# Side-chain substitutions in a minibinder against a SnoaL-like protein

A site rich in aromatic and aliphatic side chains, with polar and charged groups scattered among them, poses a problem of fit. A binder must cover the nonpolar surface without crowding it, and must compensate any polar group that it takes out of water. The site considered here belongs to a SnoaL-like domain-containing protein from Betaproteobacteria, and its partner is a helical minibinder of 64 residues. All structures and changes in binding are predictions, not measurements.

Target sequence: MSTQQSNAESHQSAVQRMVDFFEHITPDTVAELSRIYAVDARFKDPFNDVIGLPDIQRIFSHMFVALDQPRFVVLERVVQGPQCFLTWEFRFRFNRFSPDTEQVILGATHVAFNEAGLVTLHRDYWDAAEELYEKLPVVGGVMRWLKKRANS

Starting binder sequence: SKANERFVDFLMKHLYFSPEARAVLKQLKKVGGFNMWDLIGALVFAKSEEDLVRFLREILEDAQ

Computed backbone of the complex, before any changes:
């Protein structure tokens, strides 16, 4: 097996392992994030920009505290060497608010892997204005009015 | 926690809040330890100013 072919198989295995982990994430598996992330990984999303596994673990733990049945459904993956782009749906319910209504956020993630197949960079892309602000009932009317005015 | 503070600053800069709601948001910023998803949910599901203030106070109590 050539070095280039072996490296491609290693990258696909790392991507598959990450996808499997996130599609089956539970409060218990959050303690196992060291199997996925390097200890010095950077995690960035619209609300967070942190370095290090303890901070990353806290981000996911907060998700399970506030949300009911949060889950990722990976739609597409594009793998290029030690990097991957994923597209996904994030589905959940809020524990405190309207718990019978499922929410869906669409997004994408850029990850980079080290030679051990651990994530060193994780950056989520999703549009907080589109996915969040337009769902605000009372405040949302004001936001839609402001957004309409800005676009005219 | 810094991300939480920046998000509260963003909200207060770009949205109108009543004096009462604004006071609670300032306390949340000071505490810093609140769950970001709870704040997002409060903004999404408040049906009135009274609901929003009540939800924000509940989040503040949990963070203290």

Each round compares a variant with the parent sequence, meaning the best design so far. The first parent sequence is the starting binder, which cannot be placed on the target with confidence.

## Round 1: F7L

Predicted affinity for the target after F7L is essentially unchanged. Leu7, in the binder's first helix, rests against target Phe47, but the parent sequence offers no reliable placement of Phe7 for comparison. The substitution is not kept.

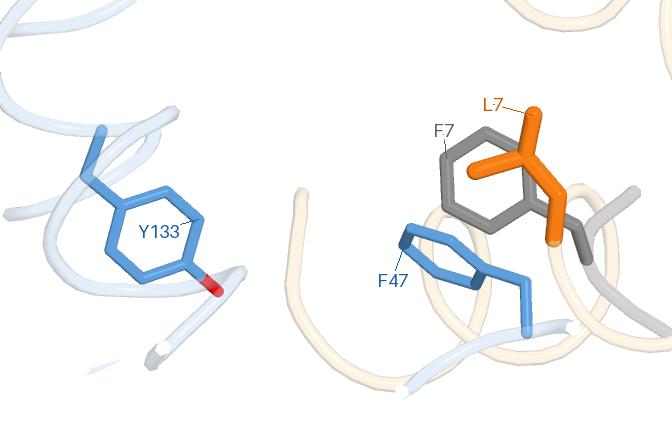
F7L beside target Phe47 and Tyr133, with the old side chain in gray, the new one in orange and target residues in blue. Here and below, any dashes link polar atoms that lie close in one sampled model; the description keeps to bonds found in a majority of the models.

## Round 2: I40L

The I40L variant, modelled in complex with the target, is seemingly no different as a binder. Leu40, in the binder's third helix, meets target Phe47 and Leu132. These are suitable nonpolar partners, yet moving the side-chain branch brings no evident advantage, and Ile40 stays.

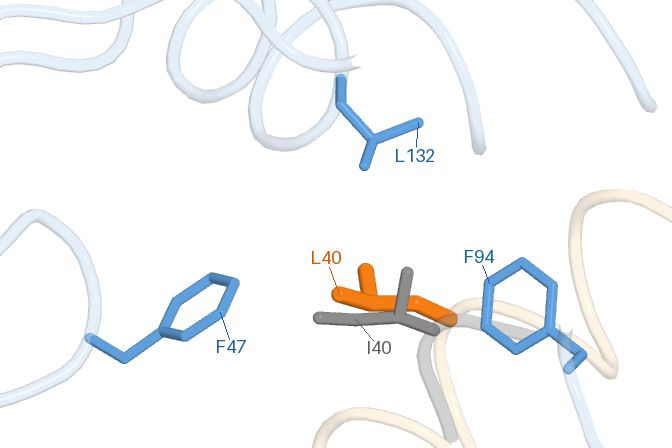
I40L with target Phe47, Phe94 and Leu132.

## Round 3: A42M

With A42M, the predicted association of this binder with the target seems to hold. The longer, flexible side chain reaches from the third helix to target Phe97. That contact does not lift the variant above the parent sequence, which keeps Ala42.

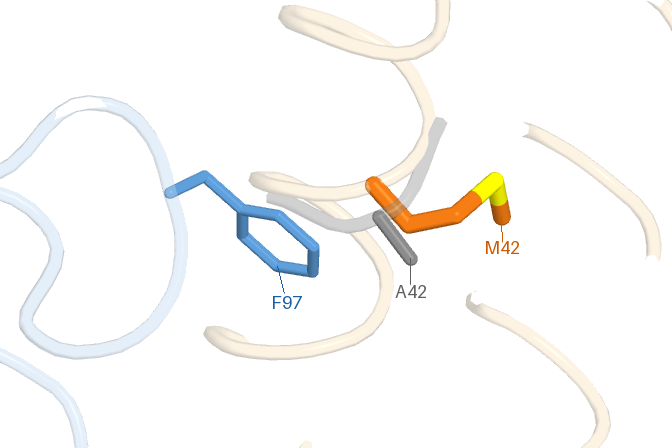
A42M with target Phe97.

## Round 4: S48Y

Computed affinity after S48Y is about the same. An aromatic ring replaces a small polar group in a binder loop, but the complex is too uncertain, before and after, to interpret. The substitution is set aside.

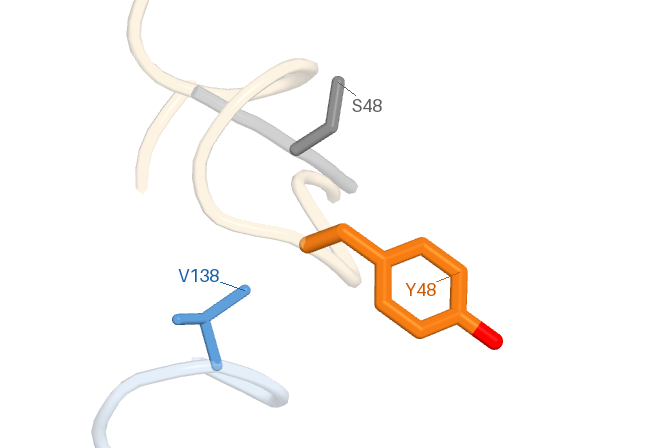
S48Y with target Val138.

## Round 5: E58Q

The modelled E58Q variant appears to bind neither more nor less strongly. The amide removes a negative charge from the binder's fourth helix, and the position of the binder on the target remains unresolved. The parent sequence stands.

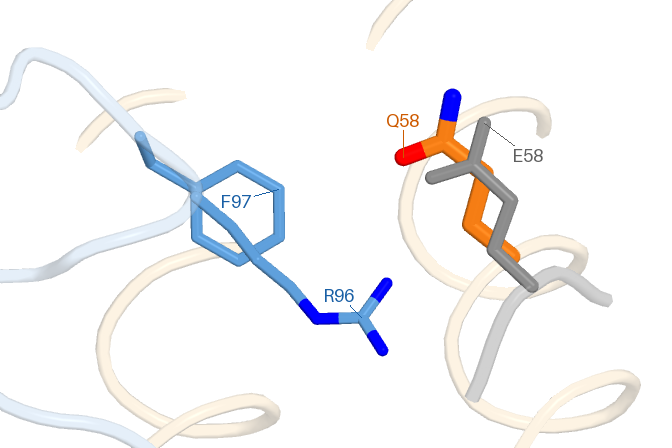
E58Q with target Arg96 and Phe97.

## Round 6: L15F

With L15F, the predicted association seems to improve. Whereas Leu15 has no dependable placement, Phe15, in the loop after the binder's first helix, lies against target Leu136. The broader ring plausibly helps to seat the binder on this nonpolar patch. L15F enters the parent sequence.

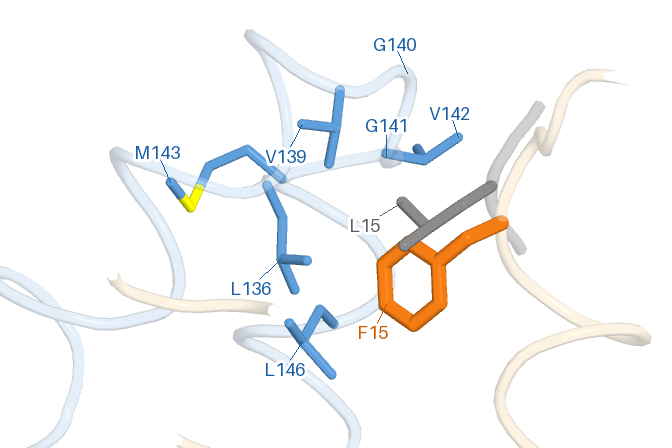
L15F with target Leu136, Val139, Met143 and neighbouring residues.

## Round 7: F45S

Predicted affinity after F45S is greatly improved. Phe45, in the binder's third helix, contacts target Phe94, Phe97 and Ser98; Ser45 still touches Phe97 and forms a hydrogen bond with Ser98.

The whole binder also shifts. Its Phe10 gains contact with target Phe47 and Ala128, and its Arg6 transfers a hydrogen bond from the backbone of target Asp49 to that of Phe47. Binder Trp37 leaves target Trp126, and binder Ile40 leaves target Phe47. A reasonable inference is that the bulky ring obstructs a better overall fit. F45S is carried forward.

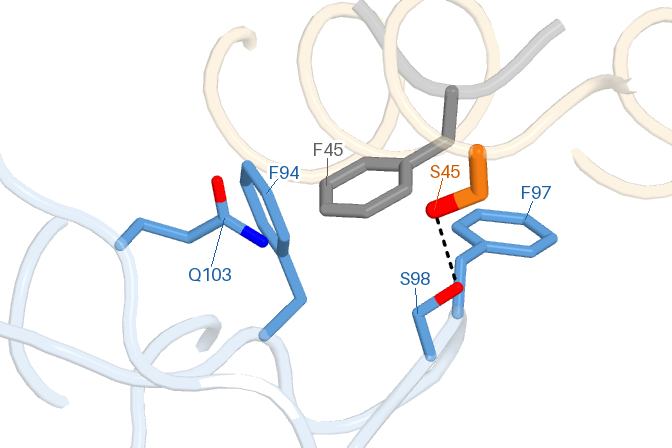
F45S with target Phe94, Phe97, Ser98 and Gln103.

## Round 8: D38V and A46M

The variant carrying D38V and A46M is, as modelled, seemingly no different as a binder. In the third helix, Val38 exchanges the salt bridge between binder Asp38 and target Arg96 for contact with target Ala66 and Phe97. In the following loop, binder Ala46 only grazes target Pro137 and Val138, whereas Met46 reaches target Val139 and Met143.

Binder Glu58 now pairs with target Arg96, and binder Arg6 settles against target Phe47. Gains and losses may cancel, and neither substitution is kept.

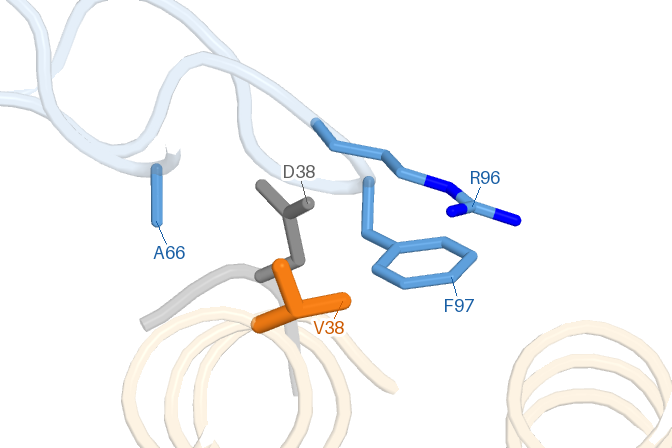
D38V with target Ala66, Arg96 and Phe97.

## Round 9: F15L

With F15L, the predicted association seems to deteriorate. Binder Phe15 covers target Leu136 and Val139, while the restored leucine meets target Tyr133 instead. Binder Arg6 loses its hydrogen bond to the backbone of target Phe47, and binder Phe10 parts from target Phe47 and Ala128. The ring may therefore help to position the adjoining helix, and Phe15 is retained.

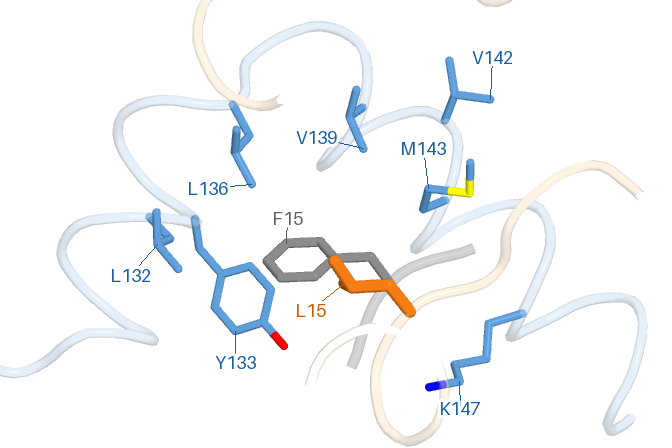
F15L with target residues including Tyr133, Leu136 and Val139.

## Round 10: F7L

Computed affinity after F7L, now tested alongside binder Phe15 and Ser45, is essentially unchanged. Either side chain contacts target Phe47, which suggests that this contact does not require an aromatic partner. The parent sequence is left as it is.

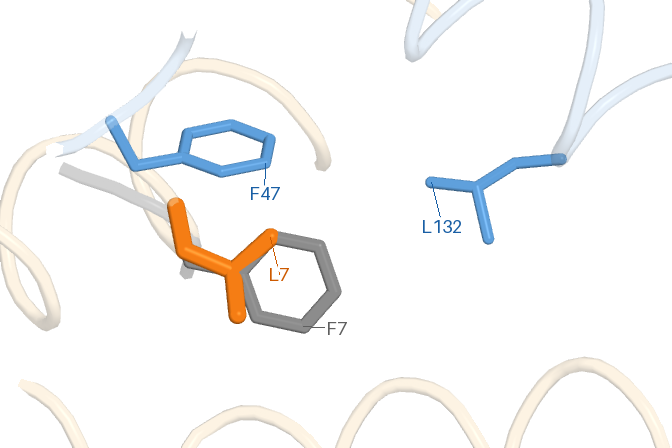
F7L with target Phe47 and Leu132.

## Round 11: F7L and L43V

The variant combining F7L and L43V, modelled with the target, is seemingly a stronger binder. Binder Leu7 preserves the contact with target Phe47, against which binder Arg6 now also rests. In the third helix, Leu43 lies against target Leu136, but the shorter Val43 scarcely reaches it.

Since F7L alone is neutral, L43V appears to make the difference, although it may need Leu7 to do so. Reduced bulk could let neighbouring residues settle, but the contacts do not establish this. Both substitutions are carried forward.

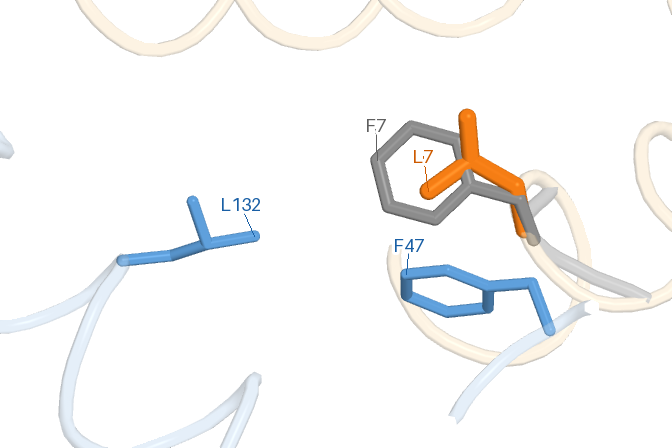
F7L, one substitution of the pair, with target Phe47 and Leu132.

## Round 12: Y16I and A46I

With Y16I and A46I, the predicted association seems to deteriorate sharply. Neither residue at binder loop position 16 holds a lasting contact with the target. Binder Ala46 merely brushes target Pro137, whereas Ile46 engages target Phe97.

The binder moves: its Ser45 loses hydrogen bonding to target Ser98 and the Phe97 backbone, its Ile59 leaves Phe97, and its Phe55 meets target Arg96. The branched Ile46 may compete with other binder residues for Phe97, although its effect is not isolated. The pair is discarded.

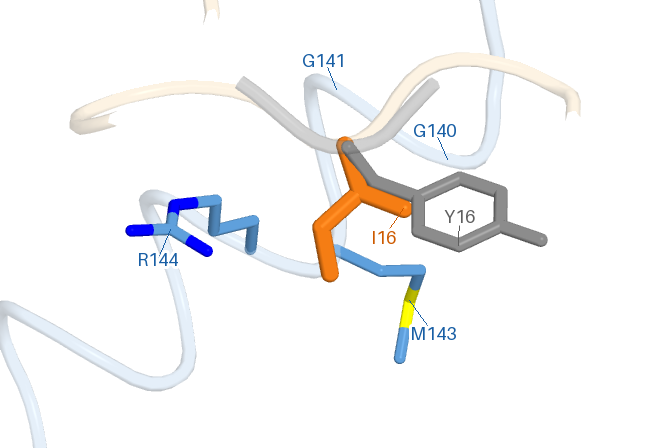
Y16I with target Gly140, Gly141, Met143 and Arg144.

## Round 13: A3S and N35G

Predicted affinity after A3S and N35G is greatly reduced. Ala3, in the binder's first helix, sits against target Phe47 and Asn48; Ser3 stays against Asn48 and hydrogen-bonds to it and to the Phe47 backbone. Binder loop residue Asn35 hydrogen-bonds to the backbone of target His62, which Gly35 hardly contacts.

Glycine may loosen the loop, and the serine's new bonds may not repay the cost of removing its hydroxyl from water. The two effects cannot be separated, and neither substitution is kept.

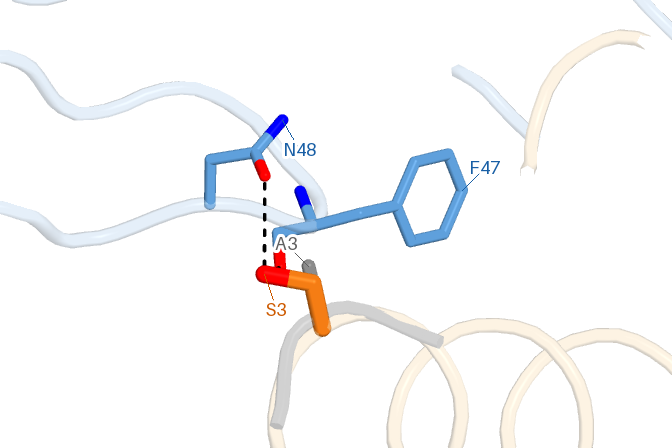
A3S with target Phe47 and Asn48.

## Round 14: H14N and G41A

The modelled variant with H14N and G41A is seemingly a weaker binder. Position 14, in the first helix, exchanges marginal contact with target Ala129 and Met143 for equally marginal contact with target Trp145 and Leu146. In the third helix, binder Gly41 only skims target Phe94 and Phe97, while Ala41 bears on Phe94.

Binder Ala3 loses target Asn48, binder Trp37 loses target Met63, and binder Asn35 moves from target His62 to Ala66. The added methyl group may act as a wedge, though H14N could also contribute. The parent sequence stands.

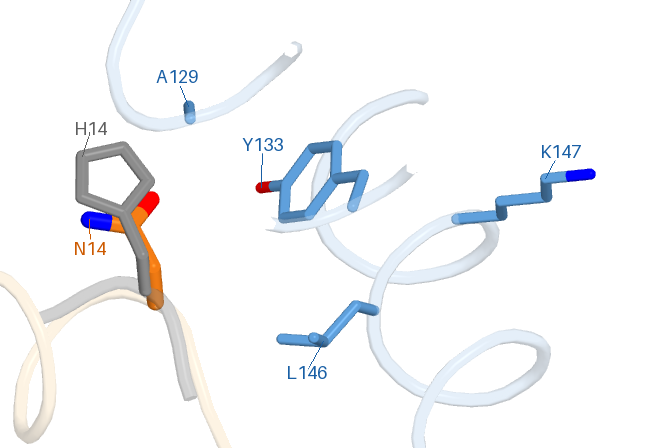
H14N with target Ala129, Tyr133, Leu146 and Lys147.

## Round 15: Y16E and F55K

With Y16E and F55K, the predicted association seems to hold. Binder Tyr16 has no stable partner on the target, and Glu16 only brushes target Val139 and Gly140. In the fourth helix, Lys55 maintains the contact of Phe55 with target Phe97, presumably through its methylene groups.

Binder Ser45 loses its hydrogen bonds to target Phe97 and Ser98 without evident net cost, so its small size may matter more than its hydroxyl. The pair is not adopted.

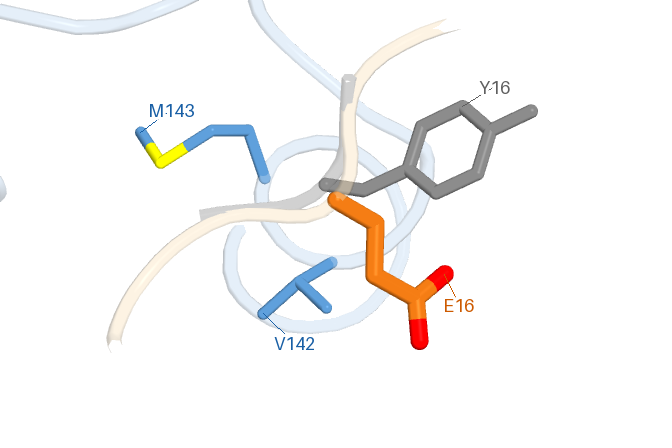
Y16E with target Val142 and Met143.

## Round 16: A46K

Computed affinity after A46K is greatly reduced. Binder Ala46 lightly touches target Pro137, whereas Lys46 finds no consistent partner. Elsewhere, binder Ala3 and Trp37 lose target Asn48 and Met63, respectively, and binder Asn35 trades its hydrogen bond to target His62 for contact with Ala66.

Because methionine is tolerated here in round 8, albeit in a different background, an unpaired charge near nonpolar surface is a likelier cause than length alone. Ala46 is retained.

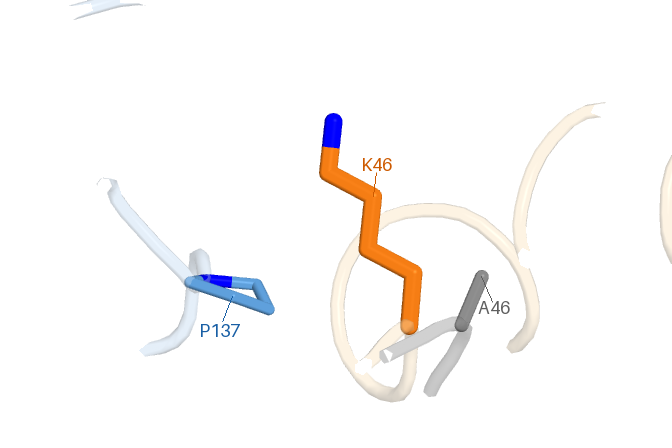
A46K with target Pro137.

## Round 17: W37R

The W37R variant is predicted to be a far weaker binder. Trp37, in the binder's third helix, nestles among target Met63, Leu67, Phe90, Phe92 and Ile105; with arginine, the binder can no longer be placed reliably. This hydrophobic pocket probably suits the broad indole ring while offering nothing to compensate a buried charge. Trp37 stays.

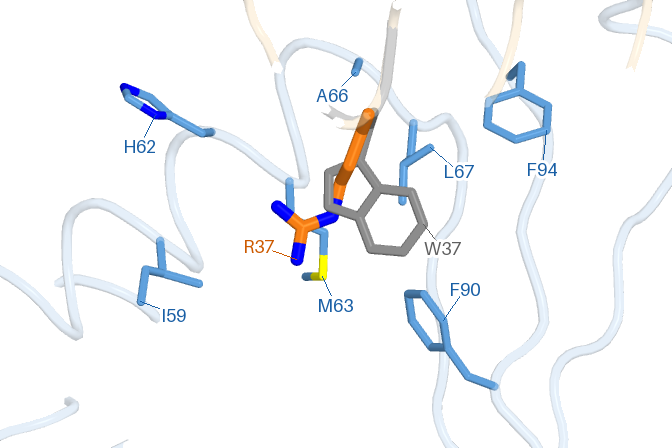
W37R with target residues including Met63, Leu67, Phe90 and Phe94.

## Round 18: H14N and I40M

With H14N and I40M, the predicted association seems to hold. Binder Asn14, like His14 in this comparison, makes no persistent target contact. Binder Met40 keeps the contact of Ile40 with target Phe94, and binder Trp37 additionally touches target Ala66. The tolerance of H14N here points tentatively to G41A as the liability in round 14. Neither substitution is adopted.

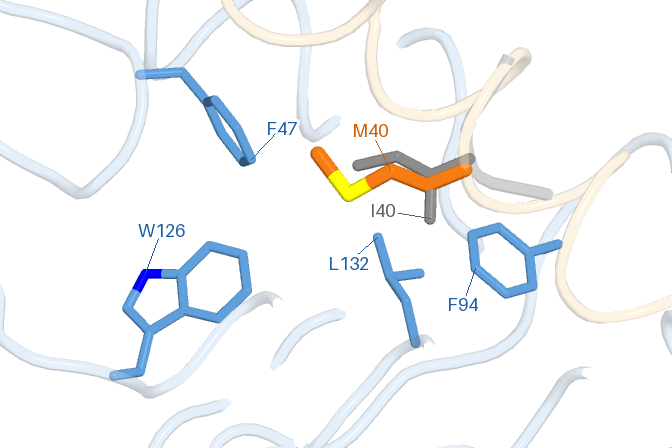
I40M with target Phe47, Phe94, Trp126 and Leu132.

## The resulting design and what the predictions favor

The best design of the series is that of round 11, which carries F7L, L15F, L43V and F45S and is predicted to bind far better than the starting binder.

Final binder sequence: SKANERLVDFLMKHFYFSPEARAVLKQLKKVGGFNMWDLIGAVVSAKSEEDLVRFLREILEDAQ

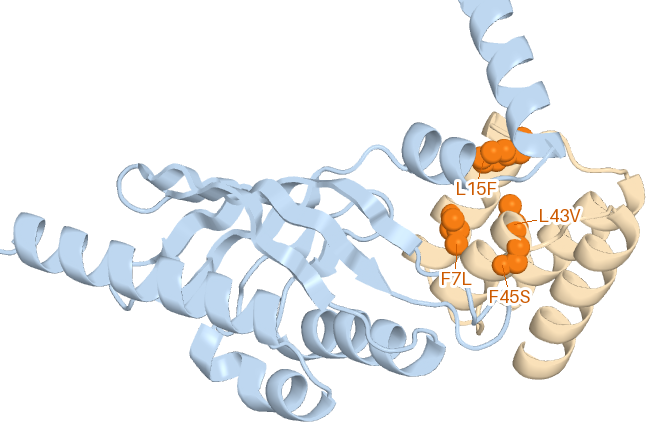
The whole final complex, with the target in pale blue, the binder in pale orange and the side chains that differ from the start as orange spheres.

The predictions favor large aromatic side chains where the target has room for them. Binder Trp37 fills the pocket around target Met63 and Phe90, and binder Phe15, preferred over leucine, covers target Leu132, Tyr133 and Leu136. Nonpolar contacts also gather around the target's loop phenylalanines: binder Ala3, Leu7, Phe10 and Met36 meet Phe47, binder Ile40 and Val44 meet Phe94, and binder Ala42, Phe55 and Ile59 meet Phe97. Positions 7 and 40 accept more than one hydrophobic residue.

Polar contacts complete the modelled interface. Binder Arg6 and Asn35 hydrogen-bond to the target backbone, while binder Asp38 and Asp62 pair with target Arg96, though none is tested alone.

Elsewhere the predictions favor small side chains: serine at binder position 45, valine at 43 alongside Leu7, alanine at 46 and, less certainly, glycine at 41. They disfavor phenylalanine at 45, arginine at 37 and lysine at 46, as well as the pairs Y16I with A46I, A3S with N35G, and H14N with G41A. On this target, an added contact seems to be worth little if it disturbs the fit of the rest of the binder.